Side-chain changes in a nanobody designed against a Dictyostelium phosphatase

The target is the probable dual specificity protein phosphatase DDB_G0283417 from Dictyostelium, or possibly one domain of it. The site combines a helix bearing leucine, isoleucine and glutamate, the loop leading into it, and an isoleucine-rich strand. Nothing has been tested at the bench: all structures and effects on binding are computed.

Target sequence: MVNLEELSLKRNNMKRTETTFTDISGKRYQVANINEENSESNRIELNRTSGFVIDTKPDDLSHKIEIIIPQSILNNNNNNYESINLYIGSQDAAFNKLDLQLKNIKSILNVGIGINNLFTKENSDINDGFIINYCNVEIFDDVNFNIIEKFDKCFEFIDSNIGGVENNGILVHCNAGVSRSATILISYLMKKLKIPLSLSLEILKSSRPQCKPNQGFLKQLEIFEKELLF

Starting nanobody sequence: QVQLQESGGGLVQPGGSLRLSCAASGSTISSSSVGWYRQAPGKQREPVAISLSDGELYYAEPVKGRFTISRDNAQNKVYLQMNSLKPEDTAVYYCWLFSPSLRLMSWGQGTQVTVSS

This is the structural model for those sequences.
């Protein structure tokens, strides 16, 4: 007969090995290891997601939107081209310090709900001095949410923080990097480039194919398209 | 490395016509979206005509019925036929291309169109 103290010690000595994957909506699934009994890490959705234990790569890399604009369009008598250093991703991309550094991302527009900003000035000591300039605009992924109302604040932040001498990058993210952040970037490209919605969506999907604004956001993007006077 | 080379600009009298040409290299126009913008002195750039990769066409309201965008896929060229030109059409005209396969939007250097008597 195994005593209760011995069972407790065996359970405590077992390292929980997490198999983590992120679906297209950005929802994270965790697979409990063997002998998990009352873990609140929660075994939800594993069977839902193909019914297998799948160790998939987290969606923790941002995707660059490849746009090169001649300086003559931005300024008089320009013969140079400027790359727009603009990225989209999930909350996991916003947490990936190495990826942010590699891409020279200095600013993050956080349009998700309940997502902490990790690389603040207050946390710089534990992040080896790595500091990101944040703007938080809370957007619910809800077909009835008025996202057009948020566009101007988001556009001002993007325009104020992108480029410059150091070619500073900006990441726009939400929870999953599929609907909210996609909608902000689609509308930004429509306004910045003065292109139709269908082309802006094609540009964004070429960089991050899982982008899919919710149906209410698509209707609002159609309204915005008409406001831009094509 | 997508390169766009515009030609066909110049000075023309009101009521006249011009045909702008844009030769593309580094990407095929048949699988791309293409278009024309213009920018007059002291004004923001504005779209003129857009031909999406699926064949859908867009024209700005001031040029509708007067301008026509077209493609020659065999020569990899985009055209803008401009008829019934007006002084307000005076601008630098830019060709652009978006290649989904290269994930890249590129722009030409522009060609000057001047409509004046």

Numbering runs sequentially along each chain, without an antibody scheme. Initially, the binder's framework meets target Leu193 and Lys194, its CDR2 loop covers target Pro196, and its CDR3 loop spans the helix and target Ile68. The starting design is the first running best.

The first trial, R103H+L104Y in CDR3, ranks lower. Binder Arg103 hydrogen-bonds to the backbone of target Ser206; histidine also bonds to that serine and adds contact with target Glu66, while Tyr104 keeps the leucine's contact with target Ile68. These contacts do not explain the decline.

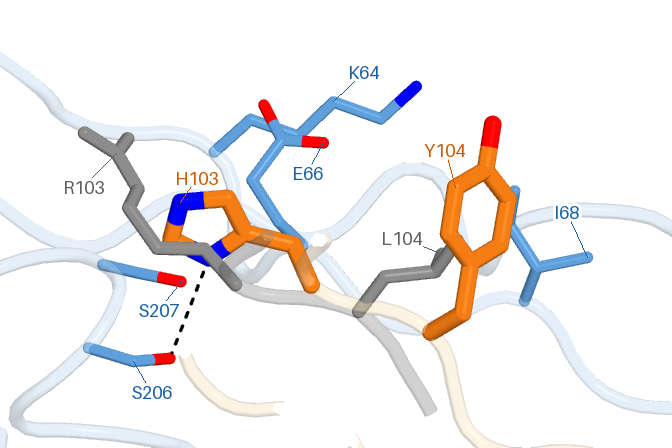
R103H+L104Y near target Glu66, Ile68 and Ser206, with old side chains gray, new ones orange and target residues blue. These views use one predicted model apiece and draw its polar contacts as dashes; some don't hold up in repeat predictions, and the text doesn't count them.

L52S+W96V brings a large predicted loss, and the complex cannot be placed reliably. Binder Trp96 in CDR3 had rested against target Leu199, which Leu52 in CDR2 grazes. Shrinking both probably leaves that hydrophobic side chain poorly covered.

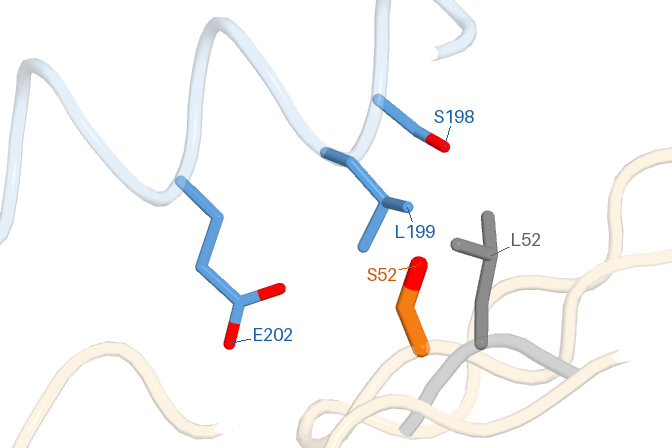
L52S beside target Ser198, Leu199 and Glu202.

With R103Q+L104V, predicted affinity falls. Glutamine preserves the bond to the backbone of target Ser206, but the shorter valine has no lasting hold on target Ile68. Binder Gln44 also loses its hydrogen bond to target Lys194, and a new one from binder Arg45 to the backbone of target Leu193 apparently fails to compensate.

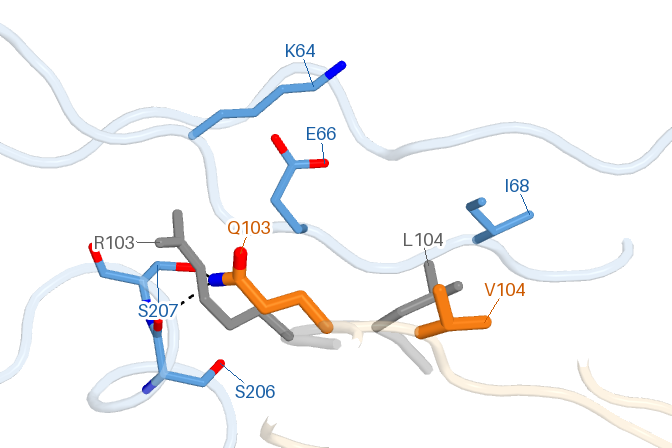
R103Q+L104V near target Glu66, Ile68 and Ser206.

Y58V+F98E ranks far lower and yields no dependable pose. Binder Tyr58 had covered target Pro196, and Phe98 had lain across target Leu199, Glu202 and Ile203. A carboxylate among hydrophobic groups and beside another acid is plausibly costly, though the lost tyrosine may matter too.

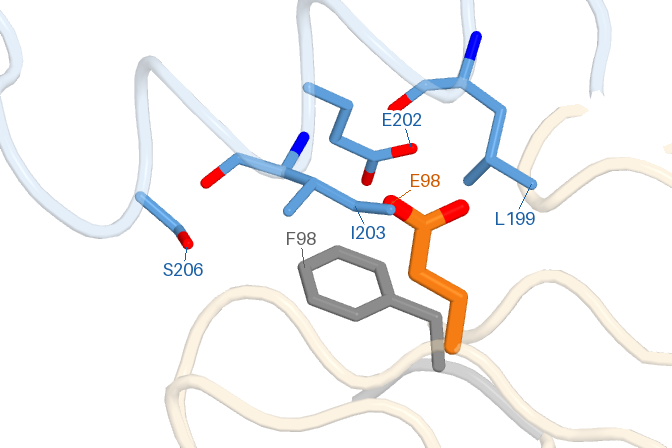
F98E, laid onto the earlier pose, near target Leu199, Glu202 and Ile203.

Predicted binding is much weaker with L52R+Y59M in CDR2, whose placement is uncertain. The original residues only brush the target, Leu52 at target Ser198 and Leu199, and Tyr59 at target Phe230. A long, charged arginine may fit badly beside the target leucine.

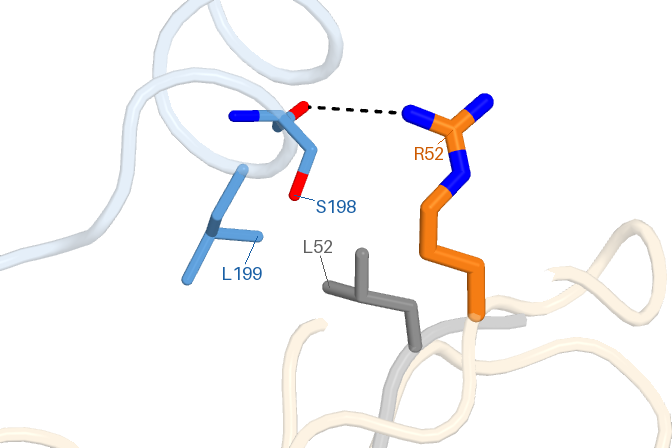
L52R beside target Ser198 and Leu199.

F98L+L104K is a far poorer predicted binder, again without a trustworthy pose. It removes the binder's aromatic ring from target Leu199 and Ile203 and puts a charge where leucine met target Ile68. Either could disrupt hydrophobic packing.

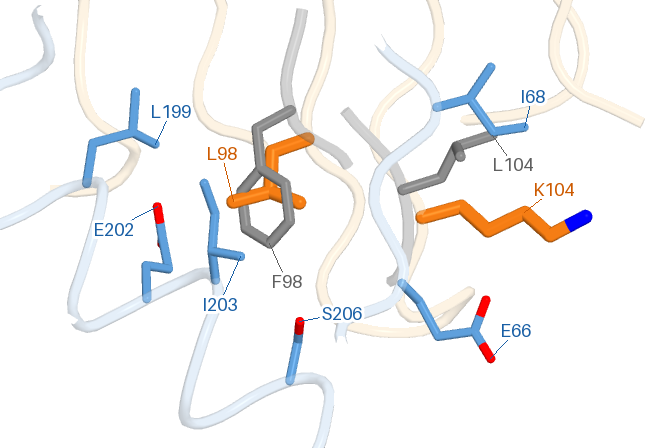
F98L+L104K near target Ile68, Leu199 and Ile203.

Under S53G+R103E, predicted affinity falls sharply and no clear arrangement emerges. Binder Ser53 had lightly touched target Glu202, and glycine may loosen CDR2. Glutamate, unlike arginine, cannot donate a side-chain hydrogen bond to the backbone of target Ser206, and target Glu66 may repel it.

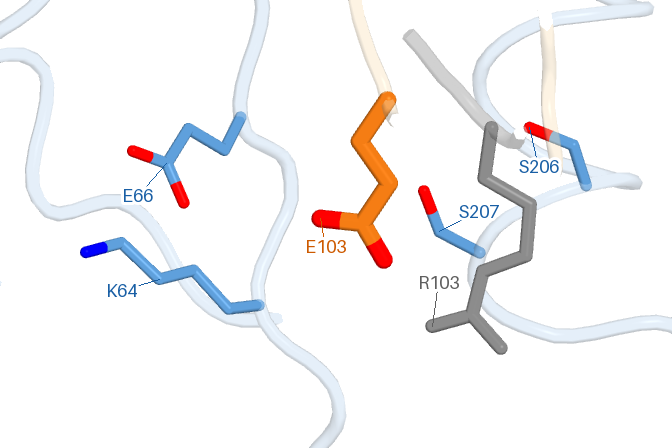
R103E near target Lys64, Glu66 and Ser206.

Y58I+L104Y gives a predicted loss. Binder Ile58 still meets target Pro196 and Tyr104 still meets target Ile68, so the contacts offer no explanation. Both designs containing Tyr104 fall behind, but neither isolates it.

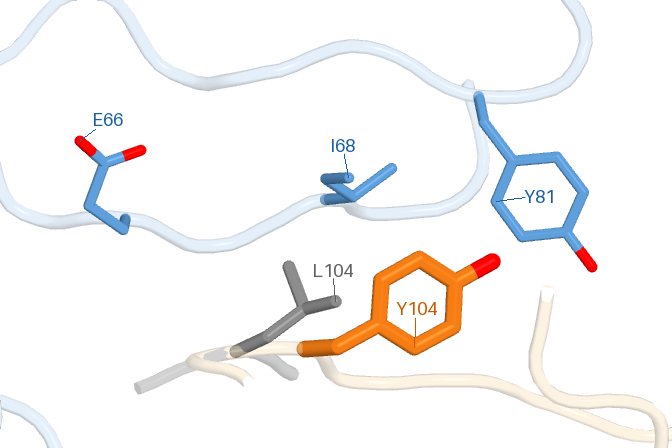
L104Y near target Glu66, Ile68 and Tyr81.

S53T+S106G also ranks lower. Threonine gives up the serine's faint contact with target Glu202, while binder position 106 trades a glancing contact with target Ile68 for one with target Tyr81. Such marginal changes say little, although glycine might make CDR3 too flexible.

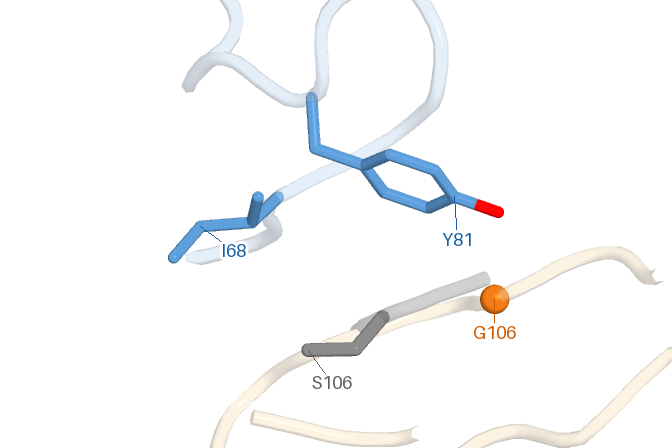
S106G beside target Ile68 and Tyr81.

F98Y+M105A produces a large predicted loss, leaving the pose unresolved. Tyrosine adds a hydroxyl to the ring facing target Leu199 and Ile203. Binder Met105 had formed a backbone-to-backbone hydrogen bond with target Ile68; alanine could in principle keep it, so the added polarity or the missing methionine side chain is a likelier cause.

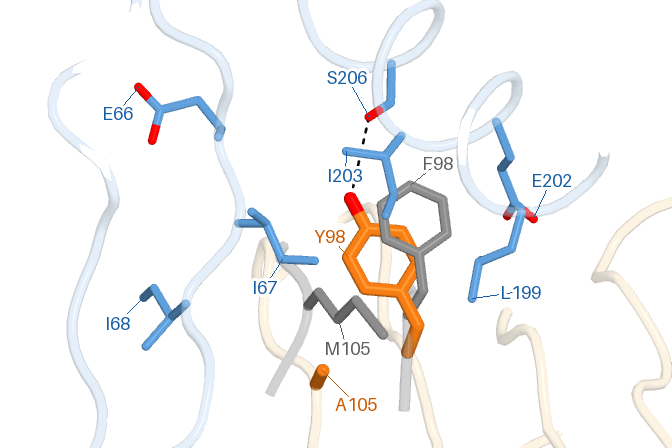
F98Y+M105A near target Ile67, Ile68, Leu199 and Ile203.

S33N+L52I ranks far higher and becomes the running best. Binder positions 33 in CDR1 and 52 in CDR2 previously just skimmed target Leu199, and both now sit firmly against it. Binder Tyr58 gains a hydrogen bond to target Ser198, while Arg103 lets go of target Ser206. Better burial of the target leucine is a reasonable explanation, though the edits cannot be credited separately.

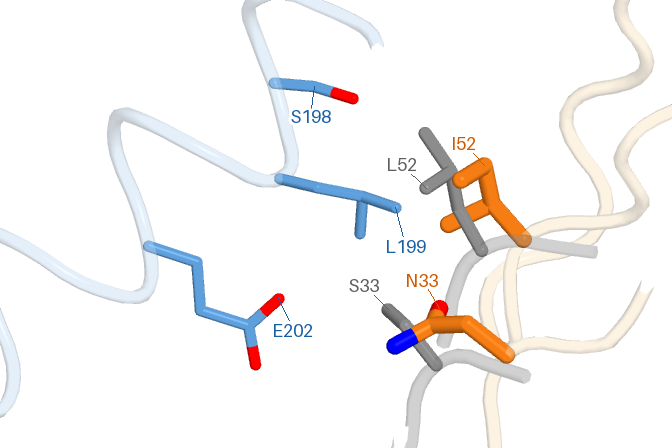
S33N+L52I beside target Ser198, Leu199 and Glu202.

Predicted affinity rises with I50L+D54S in CDR2, and both edits are carried forward. Binder Leu50 contacts target Pro196 as isoleucine did, and position 54 makes no persistent contact before or after. The pose shifts, however: binder Asn33 now hydrogen-bonds to target Glu202 and Arg45 meets target Pro70, while Tyr58 leaves target Ser198 and Phe230. The benefit may come from this reseating, or from removing a negative charge from a loop facing target Glu202.

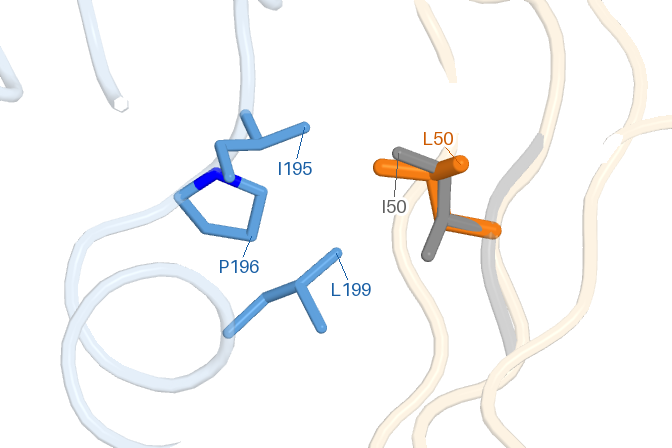
I50L near target Ile195, Pro196 and Leu199, with the old binder laid onto the new pose.

Y58I+P100N leaves predicted binding about the same, so the running best stands. Binder Ile58 engages target Pro196 and Phe230, whereas tyrosine had only grazed the proline, but Asn100 drops the contact that Pro100 made with target Glu202. The pose moves again, separating binder Asn33 from target Leu199 and Glu202. Gains around the loop may offset losses on the helix.

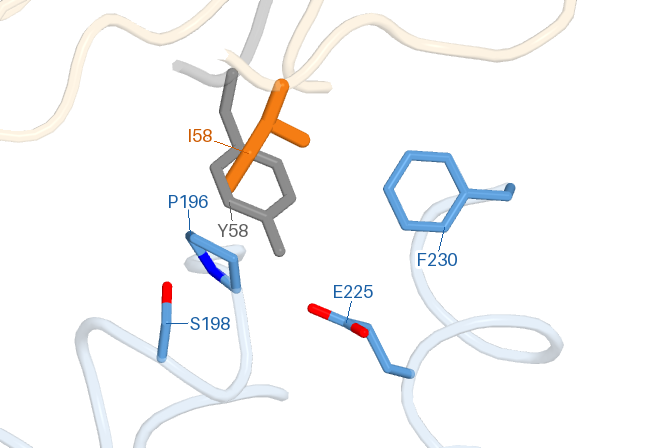
Y58I near target Pro196, Ser198 and Phe230.

With I52G+S53W, predicted binding is far weaker and the nanobody has no credible placement. Glycine removes the side chain covering target Leu199, and bulky tryptophan replaces a serine that by now hydrogen-bonds to target Glu202. Both contacts with the helix are probably disturbed.

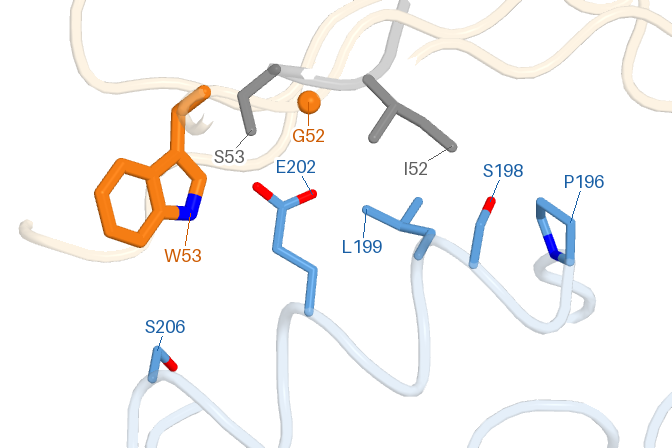
I52G+S53W near target Leu199 and Glu202.

S31T+N33S in CDR1 is a better predicted binder and becomes the running best. Neither serine nor threonine at binder position 31 makes steady contact. The restored Ser33 keeps the hydrogen bond to target Glu202 but gives up contact with target Leu199. The contacts do not account for the gain, although they suggest that Asn33 is dispensable in this background.

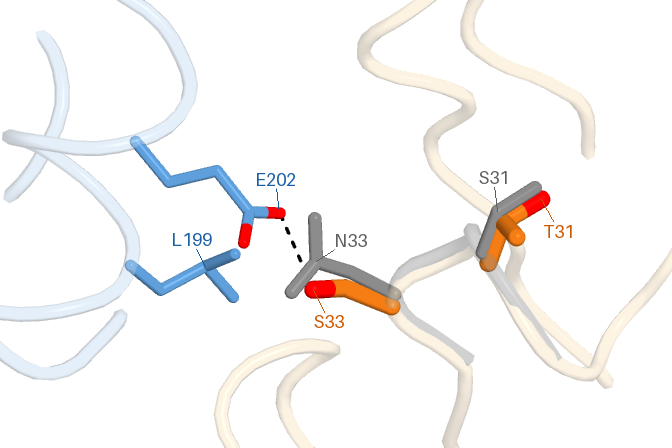
S31T+N33S near target Leu199 and Glu202.

For Y58F+R103Y, predicted affinity falls. In the running best, binder Tyr58 lies against target Pro196, Leu229 and Phe230, and phenylalanine loses the last of these. Tyr103 retains the arginine's contacts with target Ser206 and Ser207, reaches target Ile65 and Ile203, and hydrogen-bonds to the latter's backbone. The broader contact at 103 thus does not yield a better design, perhaps because of the loss at 58.

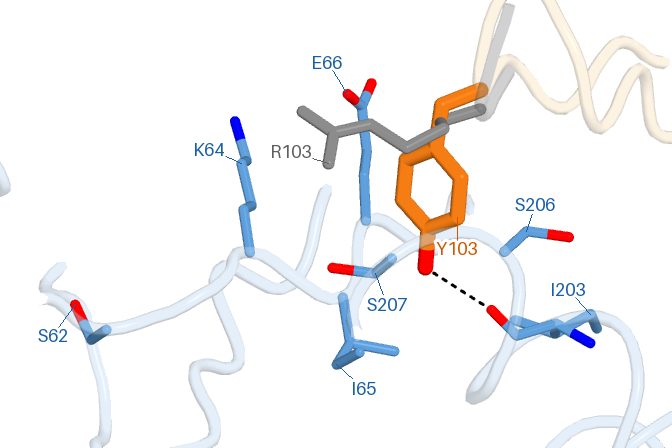
R103Y near target Ile65, Ile203, Ser206 and Ser207.

The best design overall carries S31T+I50L+L52I+D54S. It ranks far higher than the start, and its interface is predicted with confidence.

Final nanobody sequence: QVQLQESGGGLVQPGGSLRLSCAASGSTISTSSVGWYRQAPGKQREPVALSISSGELYYAEPVKGRFTISRDNAQNKVYLQMNSLKPEDTAVYYCWLFSPSLRLMSWGQGTQVTVSS

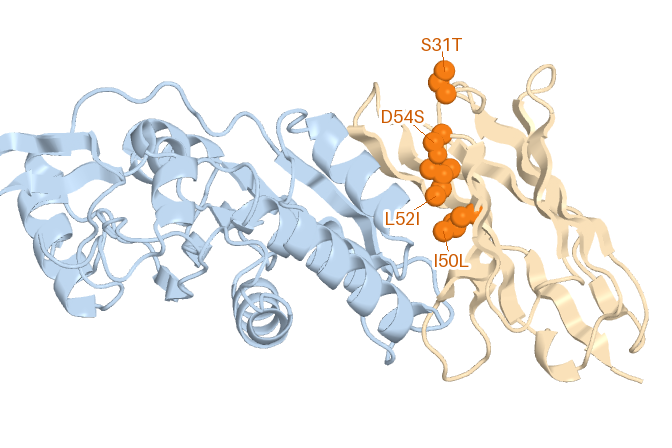
The final complex, with the target pale blue, the binder pale orange and side chains that differ from the start as orange spheres.

Because edits came in pairs, the preferences of this target are inferences. The predictions favor hydrophobic cover along its helix and adjoining loop: binder Ile52 and Trp96 at target Leu199, Phe98 at target Ile203, and Leu50 and Tyr58 at target Pro196. They favor small hydrogen-bond donors at binder positions 33 and 53, facing target Glu202. Binder Met105 and Trp107 hold the strand at target Ile68, while framework Tyr37 and Gln44 supply hydrogen bonds to target Leu193 and Lys194. Retaining binder Arg103 and Leu104 is also favored, since every design replacing either ranks lower. The changes to avoid, on these predictions, are tiny or charged residues at binder position 52, bulk at 53, shrinking Trp96 or Met105, replacing Phe98, and an acid at 103.